Student: At the heart of this site is a lysine, projecting from a helix of a thermonuclease family protein from Alphaproteobacteria. The binder is an antibody Fv, numbered sequentially along each chain.

Target: MTCIVDGDTFWLDGQKVRVADINTPEISRPRCALEKAKGDKATARMMQLLNQGPFELARNGRDEDRHGRKLRIVMRGGQSLGDTLIQEGLAEPWIGRRKNWC

Starting design: VH: QVQLVQSGSELKKPGASVKVSCKASEYTFTDFIMNWVKQAPGQGFEWMGWIFADSGKPTYAQGFTGRFVFSLDTSVSTAYLQISSLKAEDTATYYCANEGTLELEYWGQGTTVTVSS VL: DVVMTQTPPSLPVNPGEPASISCRSSQSLLFLGEYNLLHWYLQKPGQSPQLLIYKASNRASGVPDRFSGSGSGTDFTLKISWVEAEDVGVYFCSQSMSLPNTFGGGTKLEIK

In silico complex, binder last:
Amino acid sequence: MTCIVDGDTFWLDGQKVRVADINTPEISRPRCALEKAKGDKATARMMQLLNQGPFELARNGRDEDRHGRKLRIVMRGGQSLGDTLIQEGLAEPWIGRRKNWC
Amino acid sequence: QVQLVQSGSELKKPGASVKVSCKASEYTFTDFIMNWVKQAPGQGFEWMGWIFADSGKPTYAQGFTGRFVFSLDTSVSTAYLQISSLKAEDTATYYCANEGTLELEYWGQGTTVTVSS
Amino acid sequence: DVVMTQTPPSLPVNPGEPASISCRSSQSLLFLGEYNLLHWYLQKPGQSPQLLIYKASNRASGVPDRFSGSGSGTDFTLKISWVEAEDVGVYFCSQSMSLPNTFGGGTKLEIK
């Protein structure tokens, strides 16, 4: 059972998954109206992508972060769903910290 | 208050190109997601896509991925829709619509493009 | 694509009487269990569209309180508690939950 949290975080079968290759704008404490708008779109888009069919979770390094979230790249047919969000302007590559979306 | 002023209506022949402009009269341009919407004569609305004013990255609906190009000139707060290789089915009124914190709150007046032989 | 079905396609109403327009989506528009990404627009004759209701139930600025929106998930309603002559036009629902954004087919509201 898949439940979206935001554009780079979701629950899968009781486990919280952090999409390891991307960062998306914040939706719970946004710094500006644009960050909220983009974050909501990224959240809705990731949910749409996850619901379009089967996907695979791949490890790329560590299994979990310090908060116990599973670190995974979400793949479908050899393509990262995170890359789709990057192409659409809804995400940036993860560089170890949040981007300023304002 | 935001106002969107579009360029004037155009009569074109098949195979020509058109570039519709949409100028925001008050400066909040970088806070906007600019949407383009098509309304064919006597019909409803078809969302064509949007472009983020801050990054210039466009997203196109499936039917608008070929001959349609969204662009921006942020120095004059203007968005553009270019349609190349015009076909009769492109005859429509094209609207720009600003998406900020509310949905499409501000709409341009529309630009009617008529394609006829 | 999310299909948005509006009923009725045409709605003749006497002035001063209520009106009700239905919009149905082919999938849920409830975002994060919090609000619905369903919006209502009015296109008056010869004009560009104007936003009436956003997120199912919130009136846009300047919209009279005789307009109200309700519903959740897949079924939504726009109500006009009494119709005035200035309300004539075509009403559209739209969804912004799933790309591509889509519109309903419209409801033409007419006096008489």

How is that lysine held?

Tutor: Every structure and change in binding here is computed, not measured. Target Lys41 lies against heavy-chain Ile33 and Trp50 and forms a salt bridge with heavy-chain Glu99.

Student: The first trial combines heavy-chain Phe52→Arg and Asp54→Arg with light-chain Leu99→His. On the target, the phenylalanine contacts Lys38, Gly89 and Leu90, the aspartate pairs with Lys38, and the leucine meets Arg45 and makes a backbone hydrogen bond to Gln48. Should I expect binding to stay intact, or change?

Tutor: Expect a change, much for the worse. No reliable pose emerges. Two arginines near target Lys38 may repel it, though the three effects can't be separated.

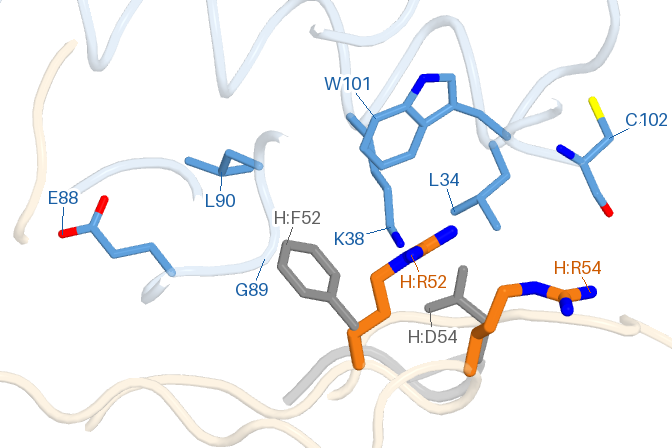
Heavy-chain Phe52→Arg and Asp54→Arg overlaid on the earlier pose near target Lys38, Gly89 and Leu90, with old side chains gray, new ones orange and target residues blue. Throughout, dashed lines are the polar contacts of just the one model drawn; the text goes by what most predictions agree on, which may be fewer bonds.

Student: What's the likely effect of heavy-chain Asp54→Phe alone, replacing the partner of target Lys38?

Tutor: Likely a large loss in binding, with no dependable placement. A neutral ring cannot form a salt bridge, which suggests that this charge pair matters.

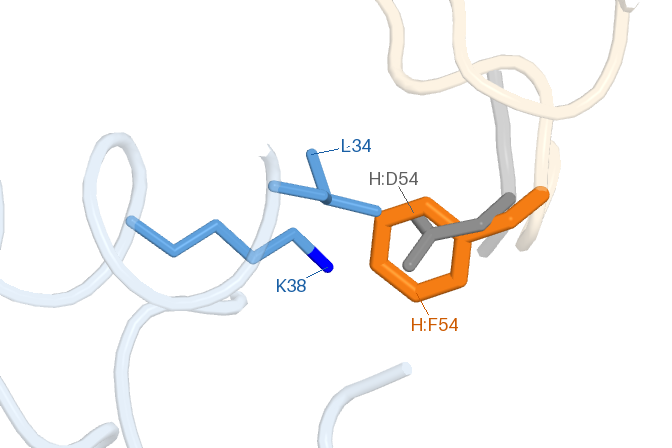
Heavy-chain Asp54→Phe overlaid on the earlier pose, beside target Leu34 and Lys38.

Student: Heavy-chain Thr101 grazes target Ala33, and light-chain Met97 rests on target Met47. Tighter or looser after Thr101→Ser and Met97→Leu?

Tutor: Tighter, by prediction, making this the current lead. The serine brushes target Asp40, and the leucine brushes target Ala44 and Met47. Heavy-chain Leu102 now packs against target Asp40 and Lys41, so the benefit may come from the loops settling differently.

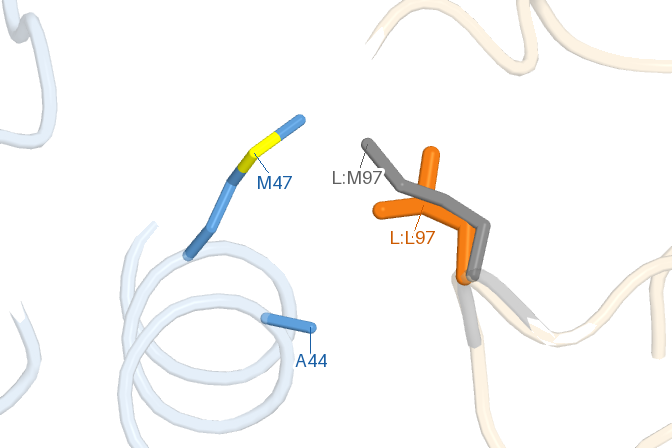
Light-chain Met97→Leu beside target Ala44 and Met47.

Student: Heavy-chain Asp31 skims target Leu34, while heavy-chain Asp54 pairs with target Lys38. Where does Asp31→Leu plus Asp54→Leu land relative to the current lead?

Tutor: Far below it in predicted binding, without a trustworthy pose. Removing the salt bridge is again a plausible cause, although the other replacement may contribute.

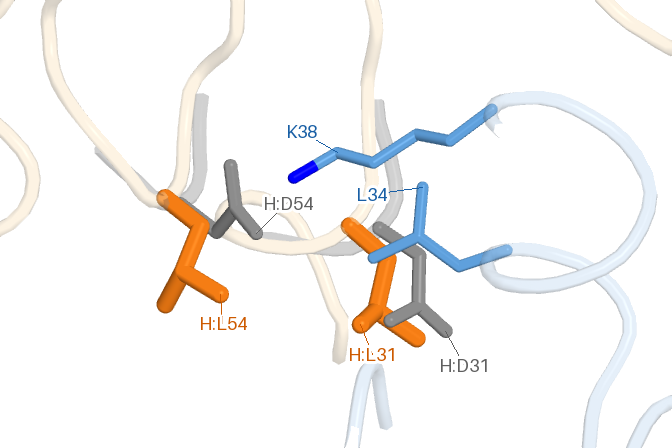
Heavy-chain Asp31→Leu and Asp54→Leu overlaid on the earlier pose, near target Leu34 and Lys38.

Student: Heavy-chain Thr59 just reaches target Glu88, and light-chain Leu99 contacts target Arg45 and Gln48. Would Thr59→Gly with Leu99→Val be worth keeping?

Tutor: Not especially; predicted binding barely changes, and neither is kept. Valine preserves both of leucine's contacts, so a smaller hydrophobic group seems adequate. Heavy-chain Trp50 gains packing against target Glu88, while heavy-chain Ile33 loses its packing against target Lys41.

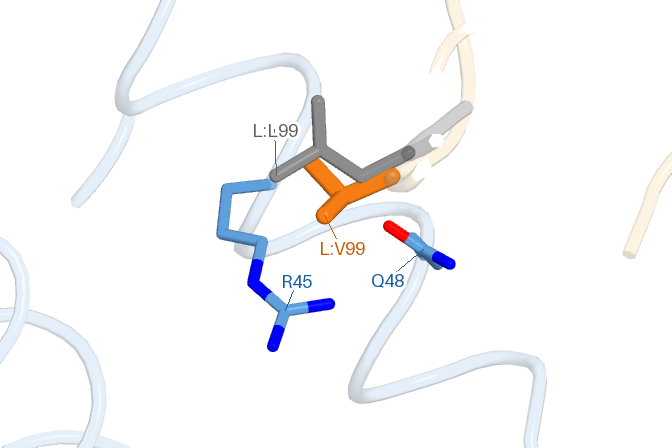
Light-chain Leu99→Val beside target Arg45 and Gln48.

Student: Now take heavy-chain Phe32→Leu with light-chain Ser98→Asn and Leu99→Ile. The phenylalanine has no lasting target contact, the serine grazes target Gln48, and the original leucine meets target Arg45 and Gln48. Does binding stay intact, or change?

Tutor: It is predicted to change for the better, and all three enter the current lead. Asparagine packs against target Gln48, isoleucine retains both earlier contacts, and heavy-chain Leu32 makes no stable one. Asparagine's longer reach may help, but this trial doesn't isolate it.

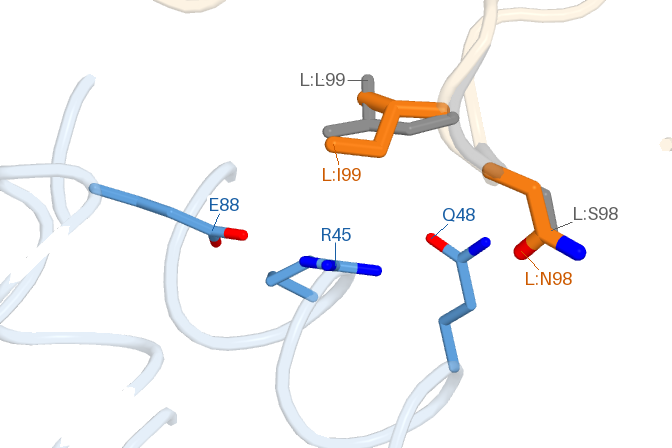
Light-chain Leu99→Ile and Ser98→Asn near target Arg45, Gln48 and Glu88.

Student: What's the likely effect of light-chain Asn98→Thr, at that contact with target Gln48?

Tutor: Likely no real change, so asparagine stays. Threonine also lies against target Gln48, suggesting that either modest polar side chain fits.

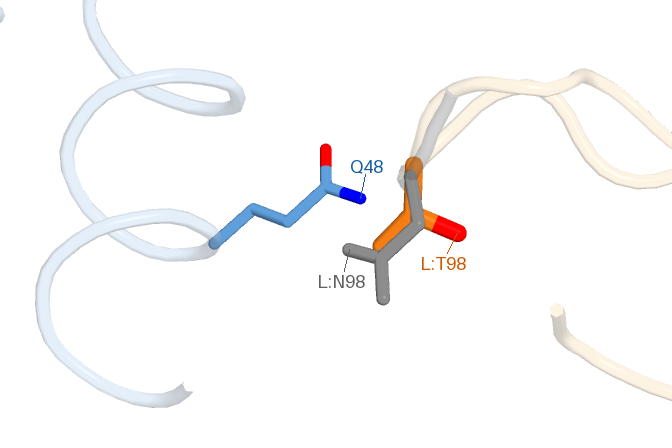
Light-chain Asn98→Thr beside target Gln48.

Student: Heavy-chain Thr30 lightly touches target Leu34, and light-chain Leu97 now rests on target Met47. Tighter or looser after Thr30→Tyr and Leu97→Met?

Tutor: Much looser, as modelled, with no convincing pose. The starting design accommodates this methionine, so suspicion falls on the bulky tyrosine, though it isn't tested alone.

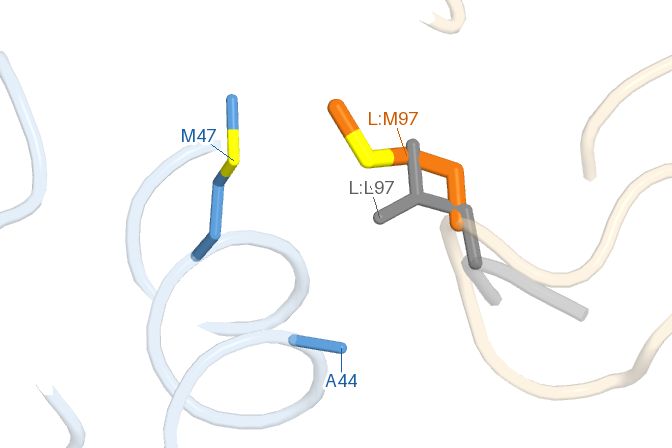
Light-chain Leu97→Met beside target Ala44 and Met47.

Student: Heavy-chain Lys57 hydrogen-bonds to the backbone of target Ile86 and contacts target Gly89. Light-chain Leu97 and Asn98 meet target Met47 and Gln48. Where does the variant with Lys57→His, Leu97→Lys and Asn98→His land?

Tutor: Below the current lead, by prediction. Heavy-chain His57 keeps the glycine contact but loses the hydrogen bond, perhaps for lack of reach. Light-chain Lys97 and His98 only skim target Ala44 and Gln48, respectively. Any of these weakened contacts could contribute.

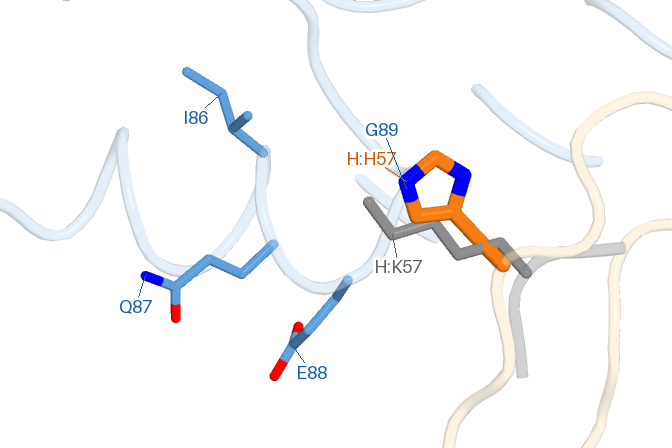
Heavy-chain Lys57→His near target Ile86, Gln87, Glu88 and Gly89.

Student: Would heavy-chain Leu102→Lys and Glu103→Tyr, with light-chain Asn98→Thr, be worth keeping? The leucine contacts target Asp40 and Lys41, the glutamate has no regular target partner, and the asparagine meets target Gln48.

Tutor: Not especially; computed binding barely changes, and the current lead stands. Threonine maintains the glutamine contact, while neither new heavy-chain residue steadily touches the target. The contacts don't explain why losing leucine's packing costs so little.

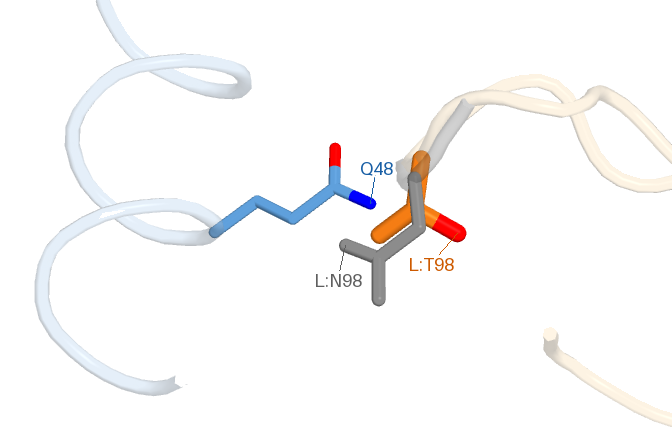
Light-chain Asn98→Thr next to target Gln48.

Student: Light-chain Ile99 lies against target Arg45, with a backbone hydrogen bond to target Gln48. Should Ile99→Ser leave binding intact, or change it?

Tutor: Change it, with a large predicted loss. The backbone bond survives, but the arginine packing goes. Heavy-chain Phe52 also loses packing against target Lys41, heavy-chain Lys57 its bond to target Ile86, and light-chain Phe31 its packing against target Asp40. Leucine, valine and isoleucine can all cover arginine's hydrocarbon stem; small, polar serine probably cannot, which may unsettle the wider interface.

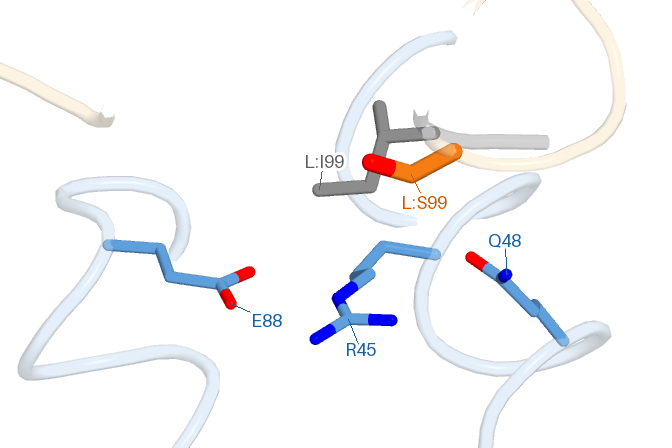
Light-chain Ile99→Ser near target Arg45, Gln48 and Glu88.

Student: What's the likely effect of light-chain Ile99→Pro and Asn101→Pro, replacing that same isoleucine and an asparagine without a stable target contact?

Tutor: Likely a large loss, leaving the pose uncertain. Proline restricts the backbone and lacks an amide hydrogen, so two of them may distort this loop.

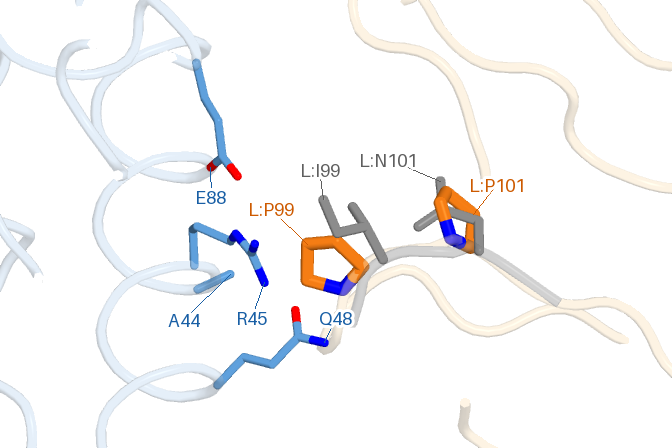
Light-chain Ile99→Pro and Asn101→Pro overlaid on the earlier pose, near target Arg45 and Gln48.

Student: Heavy-chain Ile33 contacts target Leu34 and Lys41, and heavy-chain Phe52 spans target Lys38, Lys41, Gly89 and Leu90. Tighter or looser after Ile33→Tyr and Phe52→Glu?

Tutor: Far looser, by prediction, with no reliable arrangement. Glutamate complements the lysines' charge but probably cannot replace the ring's broad nonpolar surface. Tyrosine may also crowd the site.

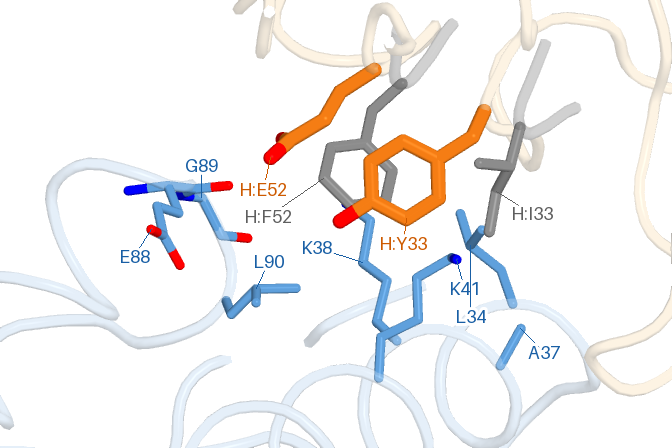
Heavy-chain Ile33→Tyr and Phe52→Glu overlaid on the earlier pose, near target Leu34, Lys38, Lys41 and Leu90.

Student: Heavy-chain Gly100 grazes target Ala37. Where does Gly100→Val land relative to the current lead?

Tutor: Above it in predicted binding, so it is kept. Valine itself makes no lasting target contact. Heavy-chain Trp50 and Glu99 gain packing against target Leu90 and Lys41, respectively, while light-chain Phe31 loses packing against target Asp40. Replacing flexible glycine may steady the loop and help position its neighbours.

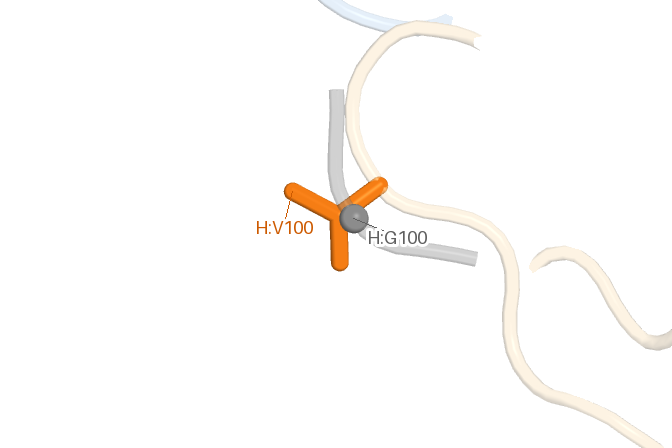
Heavy-chain Gly100→Val, with no target residue close enough to draw.

Student: Would light-chain Leu30→Tyr, Phe31→Val and Tyr35→Met be worth keeping? On the target, the leucine brushes Met47, the phenylalanine covers Thr43 and Ala44, and the original tyrosine skims Lys36 and Asp40.

Tutor: No, predicted binding declines sharply, and no clear pose remains. Removing two rings may strip packing from the helix, or the added tyrosine may fit poorly.

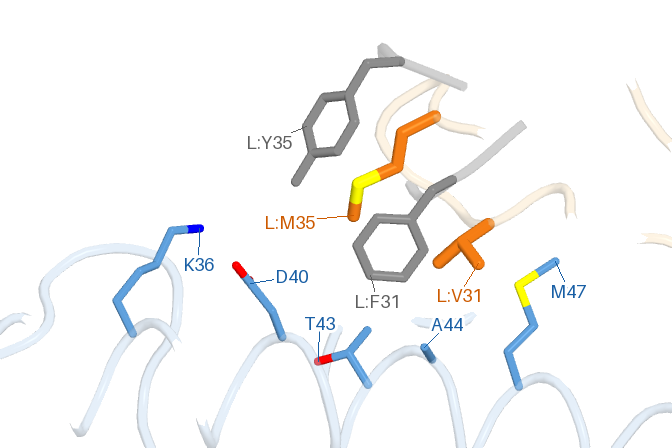
Light-chain Phe31→Val and Tyr35→Met overlaid on the earlier pose, near target Lys36, Asp40, Thr43 and Ala44.

Student: Should light-chain Leu30→Gly and Phe31→Ile, at those same contacts with target Met47, Thr43 and Ala44, leave binding intact or change it?

Tutor: Expect a large change for the worse, again without a dependable pose. Both variants lacking this phenylalanine fare badly, hinting that its flat ring suits the small target side chains. However, both also replace light-chain Leu30.

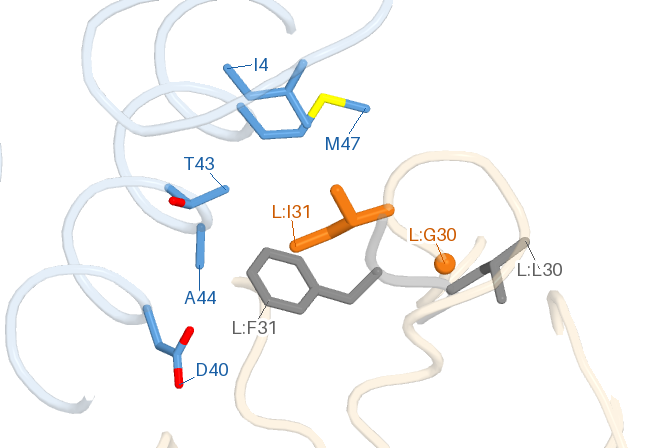
Light-chain Phe31→Ile and Leu30→Gly overlaid on the earlier pose, near target Thr43, Ala44 and Met47.

Student: Which design comes out best overall?

Tutor: The one carrying heavy-chain Phe32→Leu, Gly100→Val and Thr101→Ser, with light-chain Met97→Leu, Ser98→Asn and Leu99→Ile. Its predicted binding is far better than the starting design's, and its interface is modelled with confidence.

Final design: VH: QVQLVQSGSELKKPGASVKVSCKASEYTFTDLIMNWVKQAPGQGFEWMGWIFADSGKPTYAQGFTGRFVFSLDTSVSTAYLQISSLKAEDTATYYCANEVSLELEYWGQGTTVTVSS VL: DVVMTQTPPSLPVNPGEPASISCRSSQSLLFLGEYNLLHWYLQKPGQSPQLLIYKASNRASGVPDRFSGSGSGTDFTLKISWVEAEDVGVYFCSQSLNIPNTFGGGTKLEIK

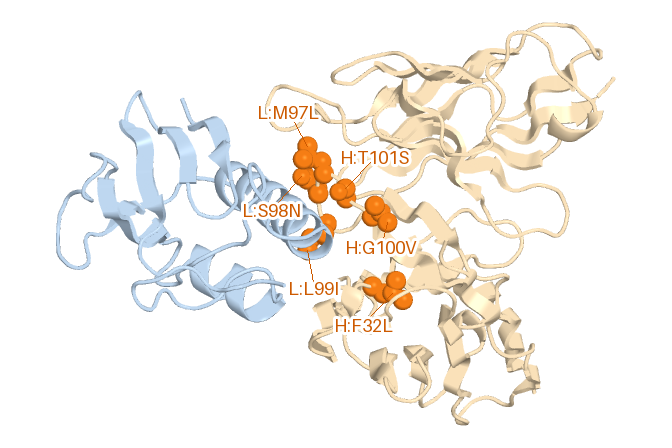
The whole final complex, with the target pale blue, the binder pale orange and side chains that differ from the start as orange spheres.

Student: So what does this target want from a binder?

Tutor: The predictions favor giving its lysines both an acidic partner and nonpolar packing. Heavy-chain Asp54 and Glu99 pair with target Lys38 and Lys41, while heavy-chain Ile33, Trp50 and Phe52 pack around them. The long heavy-chain Lys57 reaches the backbone of target Ile86, and heavy-chain Val100 seems to help indirectly.

On the light chain, they favor a branched hydrophobic residue at 99 against target Arg45, asparagine or threonine at 98 against target Gln48, leucine at 97 against target Met47, and probably an aromatic ring at 31 over target Thr43 and Ala44.

The clearest things to avoid are losing the acid at heavy-chain 54 and putting serine at light-chain 99. Combined replacements also argue, less directly, against charge at heavy-chain 52, tyrosine at heavy-chain 30 or 33, and prolines at light-chain 99 and 101.